Scientist: The target is the molybdopterin synthase sulfur carrier subunit from Tissierellia: MKVEVRYFATLRSKGIKKETIELPNEMQVSELLEKLNIKDEDVAILLVNGIITTSDTIIQDKDTISLFPPVGGG

The starting antibody Fv, numbered sequentially along its heavy (H:) and light (L:) chains, is: VH: EVQLVESGGGLVQPGGSLRLSCAASGFPIIYYSMHWVRQAPGKGLEWVASIKVDFLKKSYADSVKGRFTISADTSKNTAYLQMNSLRAEDTAVYYCARRDEGGLSYWGQGTLVTVSS VL: DIQMTQSPSSLSASVGDRVTITCRASQSISDDLAWYQQKPGKAPKLLIYSASTLQSGVPSRFSGSRSGTDFTLTISSLQPEDFATYYCQQDYTYPKTFGQGTKVEIK

Folding the sequences together gives this model.
Amino acid sequence: MKVEVRYFATLRSKGIKKETIELPNEMQVSELLEKLNIKDEDVAILLVNGIITTSDTIIQDKDTISLFPPVGGG
Amino acid sequence: EVQLVESGGGLVQPGGSLRLSCAASGFPIIYYSMHWVRQAPGKGLEWVASIKVDFLKKSYADSVKGRFTISADTSKNTAYLQMNSLRAEDTAVYYCARRDEGGLSYWGQGTLVTVSS
Amino acid sequence: DIQMTQSPSSLSASVGDRVTITCRASQSISDDLAWYQQKPGKAPKLLIYSASTLQSGVPSRFSGSRSGTDFTLTISSLQPEDFATYYCQQDYTYPKTFGQGTKVEIK
């Protein structure tokens, strides 16, 4: 299955704003982020198809996952 | 403004229990990992536990595993540290902290826990 | 668990001195290292995160660098307010271990 991952702010450290990732099967968002070497603490807001969710959400074919880091300062 | 206020510290006998609270204001705790860090009198900093609510992730230092439980109540915007089977070596100031990018950017004032007979 | 070894444990310095504190990780932690300053009776204050990124509001005389698993905090010209204890912390993996601290004292 294929999913699109969108990176915002400092999560663009590789210079990538988005990428398509091929996955062998359905999995939780947390499992996808482990494969991408993205720490849970570096994600403040997690969107799947534009909807705020938690990392136990099951990713489906053609989903869009958007990742926003925790911003510093008040 | 961002504020963290710890409470629930005090004097307790060995084998006793305490629950610490970290009341957060100015931000929703669901967006950040919340950490407990302790410091024994005259000693260095020791990381104790953290919670990342939206990732269902709780983590503990080996020195407290099985005795301490971190939790959060997002409706009260408060994190908790339940401390059971307390020992003299648990005597410390306990700080609550919010992790931003790469570090613990906001800290509370700390609450003192003294474990003594 | 990742061990963080700070050196020296303490040092004495004068206002205006260049001060260097080191922290070694027991394994690779990428750039995931933070430095904190703590004054007596106060909570720690974040100085540097991601090895070399200066926290907002921290004076530019503070800097951080990495060489492999060795990390360095440098104060280019020590000021009276910089006499404190400094800690490193790895932010790479759980548990988020601290170094044992370095006390910077007035000479």
């Amino acid at each position: 299955m294929k999913v699109e991952v969108r990176y915002f702010a400092t999560l663009r450290s590789k210079g990538i704003k988005k990428e398509t990732i091929e996955l062998p099967n359905e999995m939780q968002v947390s499992e996808l982020l482990e494969k991408l070497n993205i720490k849970d603490e570096d994600v403040a807001i997690l969107l799947v198809n534009g909807i705020i969710t938690t990392s136990d959400t099951i990713i489906q074919d053609k989903d869009t996952i958007s990742l926003f880091p925790p911003v510093g300062g008040g | 403004e961002v504020q963290l206020v710890e409470s629930g510290g005090g004097l307790v006998q060995p084998g006793g229990s305490l629950r610490l609270s970290c009341a957060a204001s100015g931000f929703p705790i669901i967006y950040y990992s919340m950490h407990w860090v302790r410091q024994a009198p005259g000693k260095g900093l020791e990381w104790v536990a953290s919670i990342k609510v939206d990732f269902l992730k709780k983590s503990y230092a080996d020195s407290v595993k099985g005795r301490f439980t971190i939790s959060a109540d997002t409706s009260k915007n408060t994190a908790y540290l339940q401390m059971n089977s307390l020992r003299a070596e648990d005597t410390a100031v306990y700080y609550c902290a919010r992790r931003d990018e790469g570090g613990l950017s906001y800290w509370g004032q700390g609450t003192l826990v003294t474990v003594s007979s | 668990d990742i061990q963080m070894t700070q050196s020296p444990s303490s040092l004495s310095a004068s206002v205006g001195d260049r001060v260097t504190i080191t922290c070694r990780a027991s394994q690779s932690i990428s750039d995931d290292l933070a430095w904190y300053q703590q004054k007596p009776g106060k909570a720690p204050k974040l100085l540097i995160y991601s090895a070399s990124t200066l926290q907002s509001g921290v004076p530019s005389r503070f800097s951080g660098s990495r060489s492999g698993t060795d990390f360095t905090l440098t104060i280019s010209s020590l000021q009276p307010e910089d006499f404190a204890t400094y800690y490193c912390q790895q932010d790479y993996t759980y548990p988020k271990t601290f170094g044992q601290g370095t006390k910077v004292e007035i000479k």

Colleague: The structures and the outcomes scored at their interfaces are all computed, not measured.

Scientist: What does H:E101V do? H:Glu101, in CDR-H3, hydrogen-bonds to target Thr10 and rests against Pro70.

Colleague: It ranks about level with the start, which remains the working design. Valine keeps Pro70 and loses Thr10, so that hydrogen bond seems to add little.

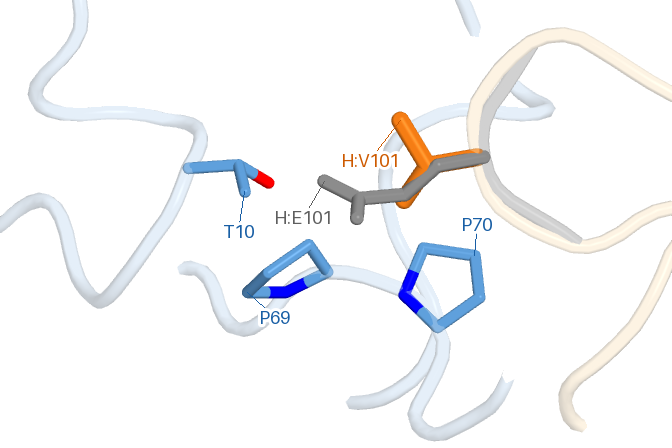
H:E101V near target Thr10, Pro69 and Pro70, with the old side chain gray, the new one orange and the target blue. Dashes in these pictures mark polar contacts in a single prediction; a bond that most other predictions lack is treated as absent in the text.

Scientist: And H:E101I, giving that glutamate's place to a larger hydrophobic residue?

Colleague: Computed binding hardly moves, and it is not kept. Isoleucine also touches only Pro70, while H:Asp100 loses target Gly72 and Gly73. Extra hydrophobic bulk apparently gains nothing here.

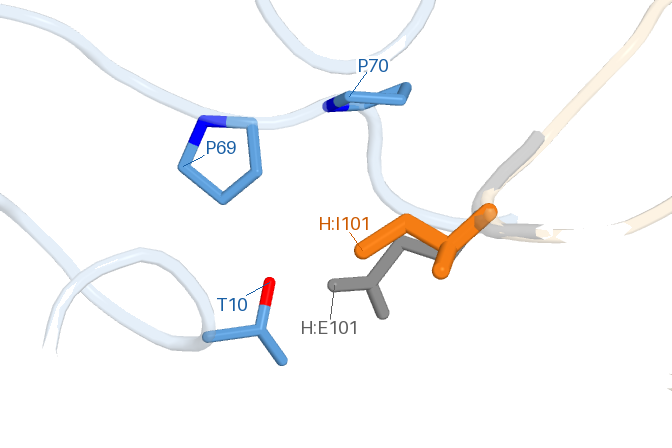
H:E101I beside target Thr10, Pro69 and Pro70.

Scientist: Take H:K57R+L:Y94F. H:Lys57, in CDR-H2, grazes target Asp40, and L:Tyr94, in CDR-L3, hydrogen-bonds to Asp40 and Glu41.

Colleague: The mutant is superior by the score and becomes the working design. Arginine lies against Asp40 and forms a salt bridge, while phenylalanine gives up the hydrogen bonds but still touches Glu41. A positive charge reaching this acidic patch may help, though neither substitution is isolated.

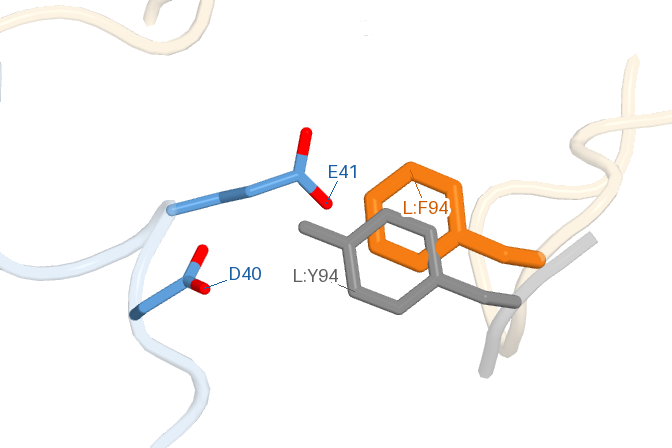
L:Y94F with target Asp40 and Glu41.

Scientist: What about H:D54E? The backbone of H:Asp54, in CDR-H2, hydrogen-bonds to that of target Ser55.

Colleague: It ranks far lower and is dropped. The prediction cannot place the binder reliably, so there are no contacts to interpret. Since the charge is unchanged, the extra length may be the problem.

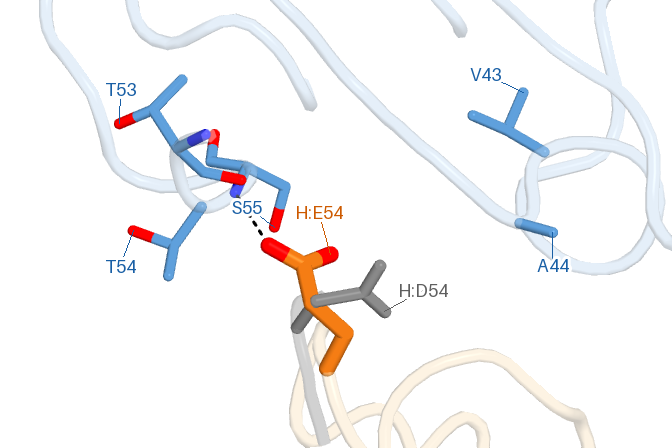
H:D54E near target Val43, Ala44, Thr54 and Ser55.

Scientist: In CDR-H1, H:Tyr31 sits against target Ala44, Ile45 and Ile52. How does H:Y31F fare?

Colleague: The calculation favors it, and it joins the working design. The ring touches the same residues. These are all nonpolar, so they probably suit a ring without a hydroxyl, which is costly to bury unpaired.

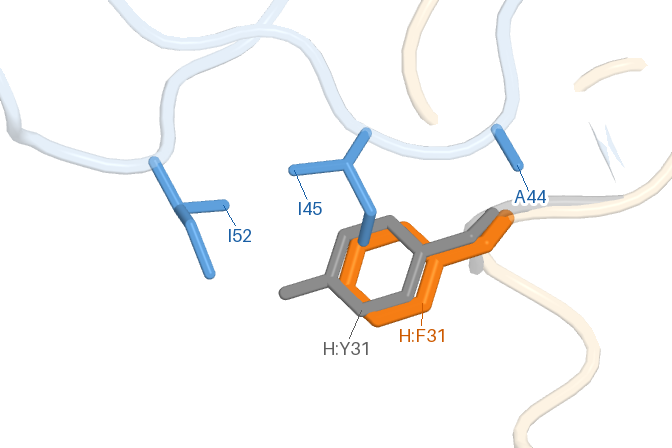
H:Y31F against target Ala44, Ile45 and Ile52.

Scientist: Then H:F31I+H:Y32F? It replaces that ring and its neighbor H:Tyr32, which contacts target Pro70 and hydrogen-bonds to the Val71 backbone.

Colleague: Computed binding goes down, so both are discarded. Isoleucine reaches only Ala44, and H:Phe32 keeps Pro70 without the hydrogen bond. Poorer coverage of the hydrophobic patch is plausible, but either loss could matter.

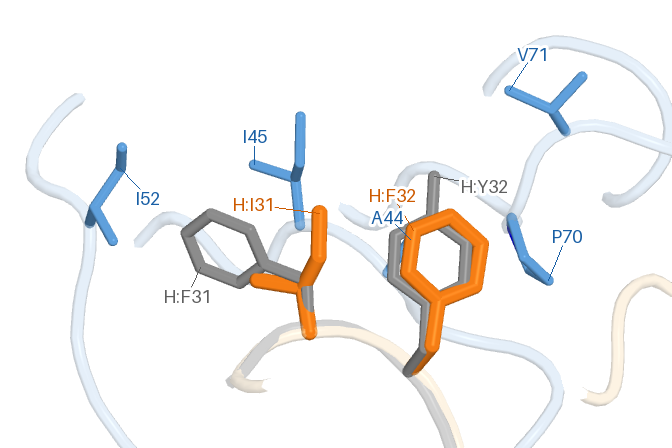
H:F31I+H:Y32F with target Ala44, Ile45, Ile52, Pro70 and Val71.

Scientist: How about H:S33A+H:L56F? H:Ser33, in CDR-H1, hydrogen-bonds to target Glu41, and H:Leu56, in CDR-H2, touches Asp56.

Colleague: This pair outperforms the working design in silico, and both carry forward. Alanine stays against Glu41 without the hydrogen bond, and phenylalanine spans target Thr54 as well as Asp56. The broader ring may add useful surface, but the credit cannot be divided.

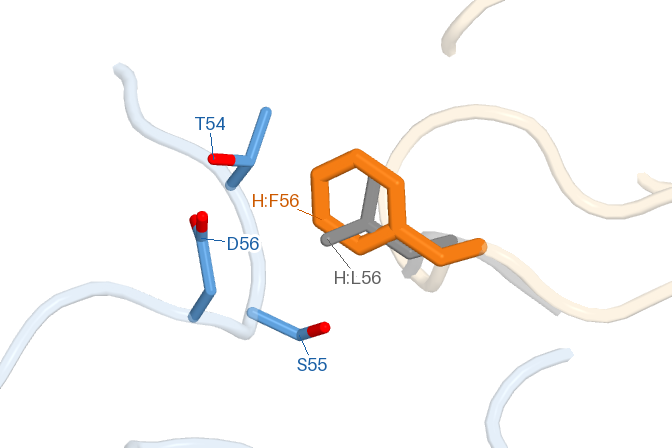
H:L56F beside target Thr54, Ser55 and Asp56.

Scientist: Suppose H:F31Y+H:R57K restores the original residues. H:Phe31 covers the hydrophobic patch, and H:Arg57 both rests on and pairs with target Asp40.

Colleague: That mutant is inferior by the score and is set aside. Tyrosine touches the same patch, while lysine keeps a salt bridge but loses the close packing. The result fits the earlier preference for phenylalanine, so it does not establish arginine's own contribution.

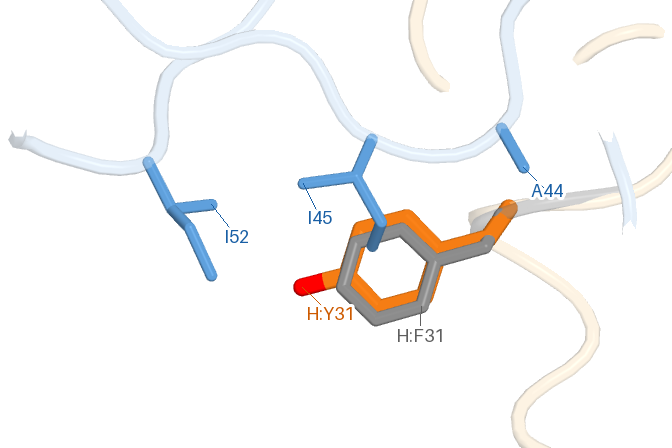
H:F31Y at target Ala44, Ile45 and Ile52.

Scientist: What happens with H:R99Y+H:E101K in CDR-H3? H:Arg99 forms salt bridges with target Glu41 and Asp42 and hydrogen-bonds to the Glu41 backbone. H:Glu101 meets Thr10, Pro69 and Pro70.

Colleague: Computed binding falls sharply, and neither is retained. Tyrosine merely leans on Glu41, and lysine only brushes Thr10 and Pro70. Position 101 tolerated other residues, so I suspect the lost arginine salt bridges, although the lysine could also hurt.

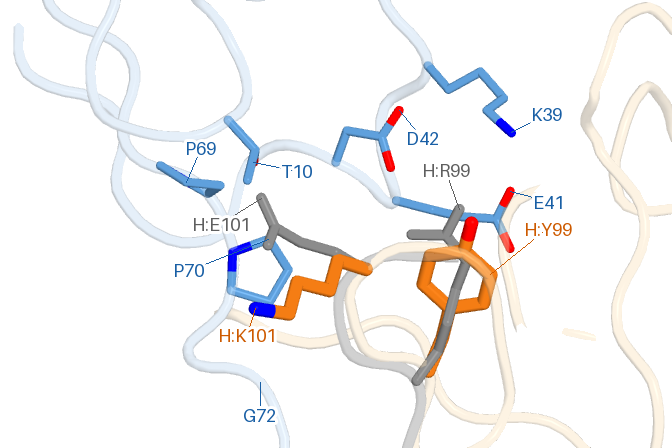
H:R99Y+H:E101K among target Thr10, Glu41, Asp42 and Pro70.

Scientist: And L:D91E+L:F94V, in CDR-L3? L:Asp91 holds target Lys39 through a salt bridge and a backbone hydrogen bond, and L:Phe94 lies against Glu41.

Colleague: The calculation disfavors it, so the working design stands. Glutamate keeps the backbone bond but loses the salt bridge, and valine makes no consistent contact. The longer acid may be misaligned and the valine too short.

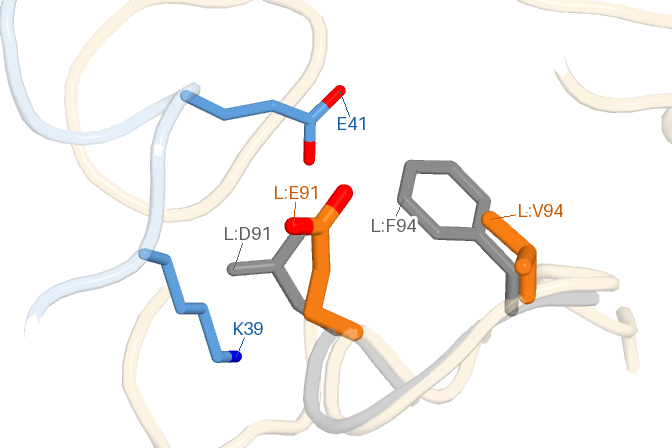
L:D91E+L:F94V near target Lys39 and Glu41.

Scientist: Does H:Y32F+H:Y106F change anything? H:Tyr32 rests on target Pro70, and H:Tyr106, in CDR-H3, just skims Gly73.

Colleague: The rank is essentially unchanged, and the tyrosines stay. H:Phe32 keeps Pro70, while H:Phe106 has no lasting contact. Both hydroxyls look dispensable, which points toward H:F31I as the costly part of the earlier pair with H:Y32F.

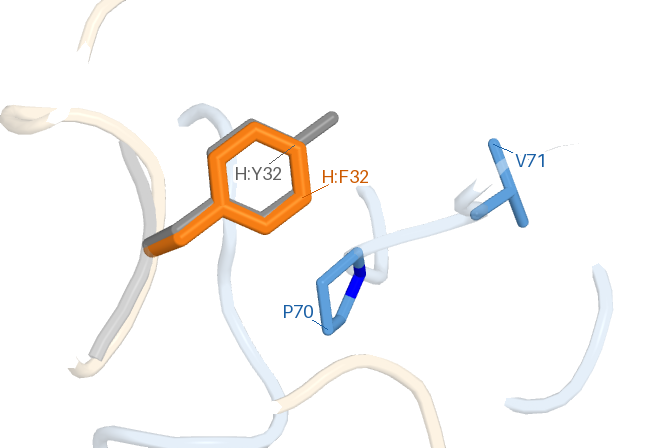
H:Y32F beside target Pro70 and Val71.

Scientist: Consider H:Y32L+H:F55R. Besides the ring on Pro70, it replaces H:Phe55 in CDR-H2, which nestles among target Leu33, Asp40, Val43 and Ser55.

Colleague: It underperforms badly in silico and is rejected. Leucine still touches Pro70, but arginine loses Leu33 and Val43, and H:Asp54 loses its hydrogen bonds to Ser55. A charged group probably suits this partly hydrophobic pocket poorly, though the leucine may share the blame.

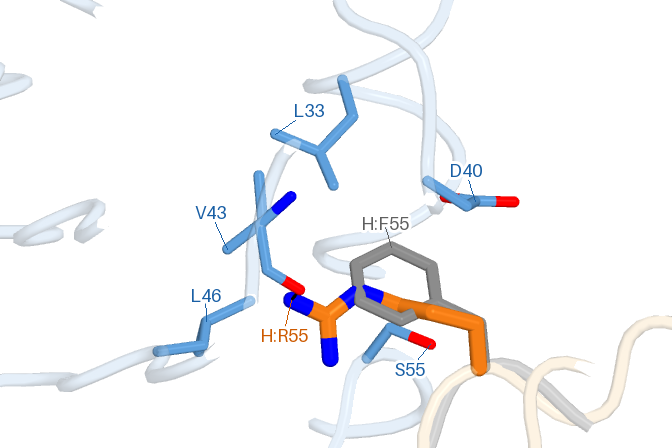
H:F55R among target Leu33, Asp40, Val43 and Ser55.

Scientist: What of H:D54N, where the aspartate bonds to target Ser55 through its backbone?

Colleague: Computed binding goes up, making this the working design. Asparagine keeps the backbone pairing and adds a hydrogen bond to the target's Ala44 backbone, while H:Lys52 gains one to the Asp40 backbone. The likely advantage is an amide of aspartate's size that can donate to a carbonyl and brings no negative charge to an acidic surface.

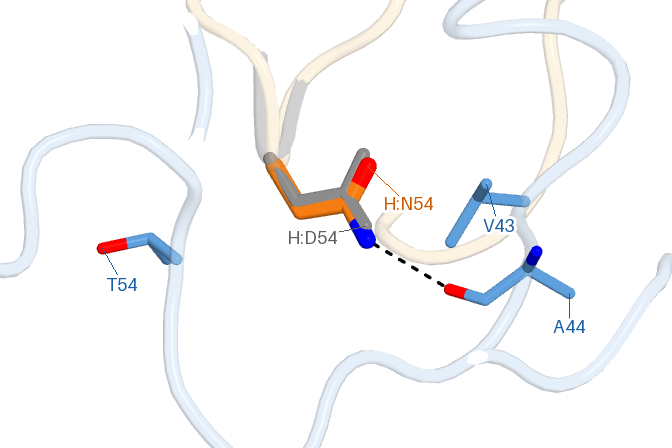
H:D54N near target Val43, Ala44 and Thr54.

Scientist: H:F55L keeps position 55 hydrophobic. Can leucine stand in for the ring among target Leu33, Asp40, Val43 and Ser55?

Colleague: It is far inferior by the score, so phenylalanine stays. Leucine keeps the other contacts but misses Val43, and H:Lys52 loses its bond to the Asp40 backbone. New polar contacts elsewhere do not compensate. The pocket seems to need the ring's size and shape as well as its hydrophobicity.

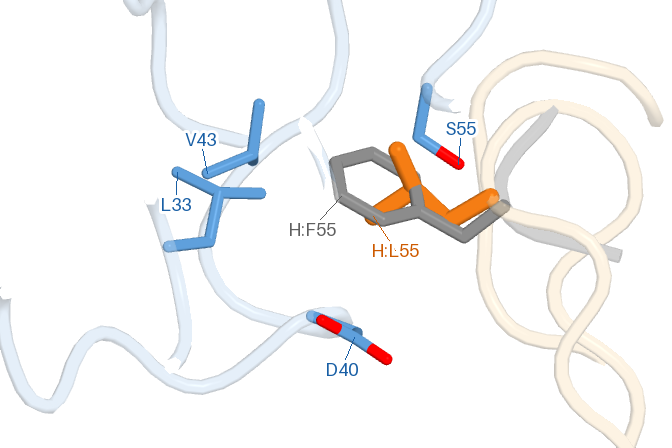
H:F55L with target Leu33, Asp40, Val43 and Ser55.

Scientist: And H:F31I+H:F55N, replacing both the ring on the Ile45 patch and the ring in that pocket?

Colleague: The calculation strongly disfavors it, and both rings remain. Isoleucine again reaches only Ala44. Asparagine hydrogen-bonds to target Asp40 and Ser55 but leaves Leu33 and Val43, while H:Asn54 loses its backbone pairing and H:Phe56 its contacts. The new hydrogen bonds apparently cannot repay so much lost packing.

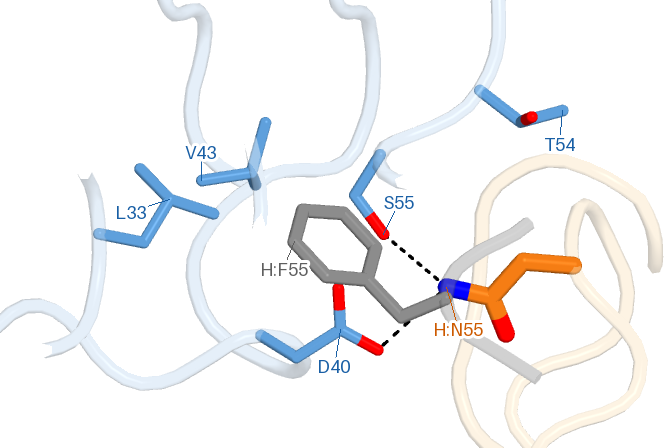
H:F55N among target Leu33, Asp40, Val43 and Ser55.

Scientist: How does H:A33H+H:D100V do? H:Ala33 touches target Glu41, and H:Asp100, in CDR-H3, makes only glancing contact with Pro70.

Colleague: It ranks much lower and is not adopted. Histidine still touches Glu41, and valine gains contact along Pro70, Val71 and Gly72. However, H:Lys52 and H:Arg57 each lose an interaction with Asp40, and H:Glu101 loses its Thr10 hydrogen bond. Histidine may crowd the acidic patch, but the contacts do not settle the cause.

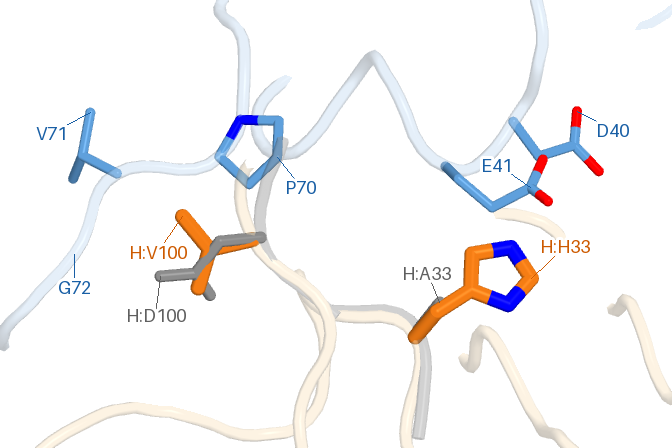
H:A33H+H:D100V with target Asp40, Glu41, Pro70, Val71 and Gly72.

Scientist: What about H:N54H? H:Asn54 hydrogen-bonds to the backbones of target Ala44 and Ser55.

Colleague: The mutant underperforms in silico, so asparagine stays. Histidine keeps both bonds, but H:Phe31 loses target Ile52. The bulkier ring may shift the fit, consistent with glutamate's poor showing here.

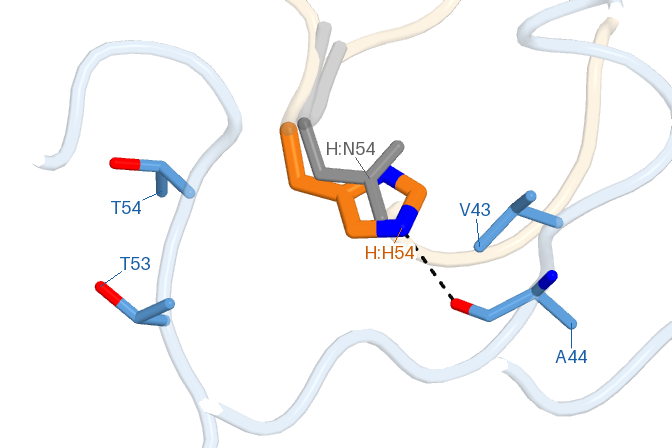
H:N54H near target Val43, Ala44 and Thr54.

Scientist: Which design is best overall?

Colleague: The one carrying H:Y31F+H:S33A+H:D54N+H:L56F+H:K57R+L:Y94F. It ranks far above the start, and its interface is confidently predicted: VH: EVQLVESGGGLVQPGGSLRLSCAASGFPIIFYAMHWVRQAPGKGLEWVASIKVNFFRKSYADSVKGRFTISADTSKNTAYLQMNSLRAEDTAVYYCARRDEGGLSYWGQGTLVTVSS VL: DIQMTQSPSSLSASVGDRVTITCRASQSISDDLAWYQQKPGKAPKLLIYSASTLQSGVPSRFSGSRSGTDFTLTISSLQPEDFATYYCQQDYTFPKTFGQGTKVEIK

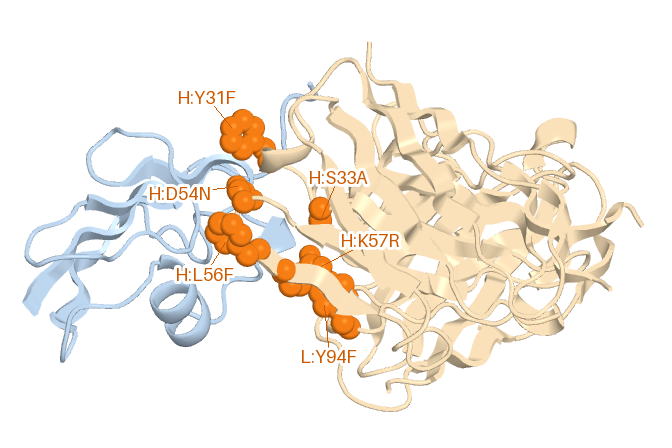
The final complex, with the target pale blue, the binder pale orange and the side chains that differ from the start as orange spheres.

Scientist: So what does this target want from a binder?

Colleague: The predictions favor aromatic rings on its hydrophobic spots: H:Phe55 against Leu33 and Val43, and H:Phe31 across Ala44, Ile45 and Ile52. Position H:54 does best with a compact, neutral hydrogen-bond donor.

They also favor complementary charges, with H:Arg57 at target Asp40, H:Arg99 and L:Lys96 at Glu41, H:Arg99 also at Asp42, and L:Asp32 and L:Asp91 at Lys39. None of these is tested alone, and the same caution applies to the small H:Ala33 and the rings of H:Phe56 and L:Phe94.

Hydrophobic replacements at H:101 and removal of the hydroxyls at H:32 and H:106 make little predicted difference. The calculations argue against smaller or charged residues at H:55, larger ones at H:54 and, less certainly, bulk at H:33 or giving up the salt bridges around target Lys39 to Asp42.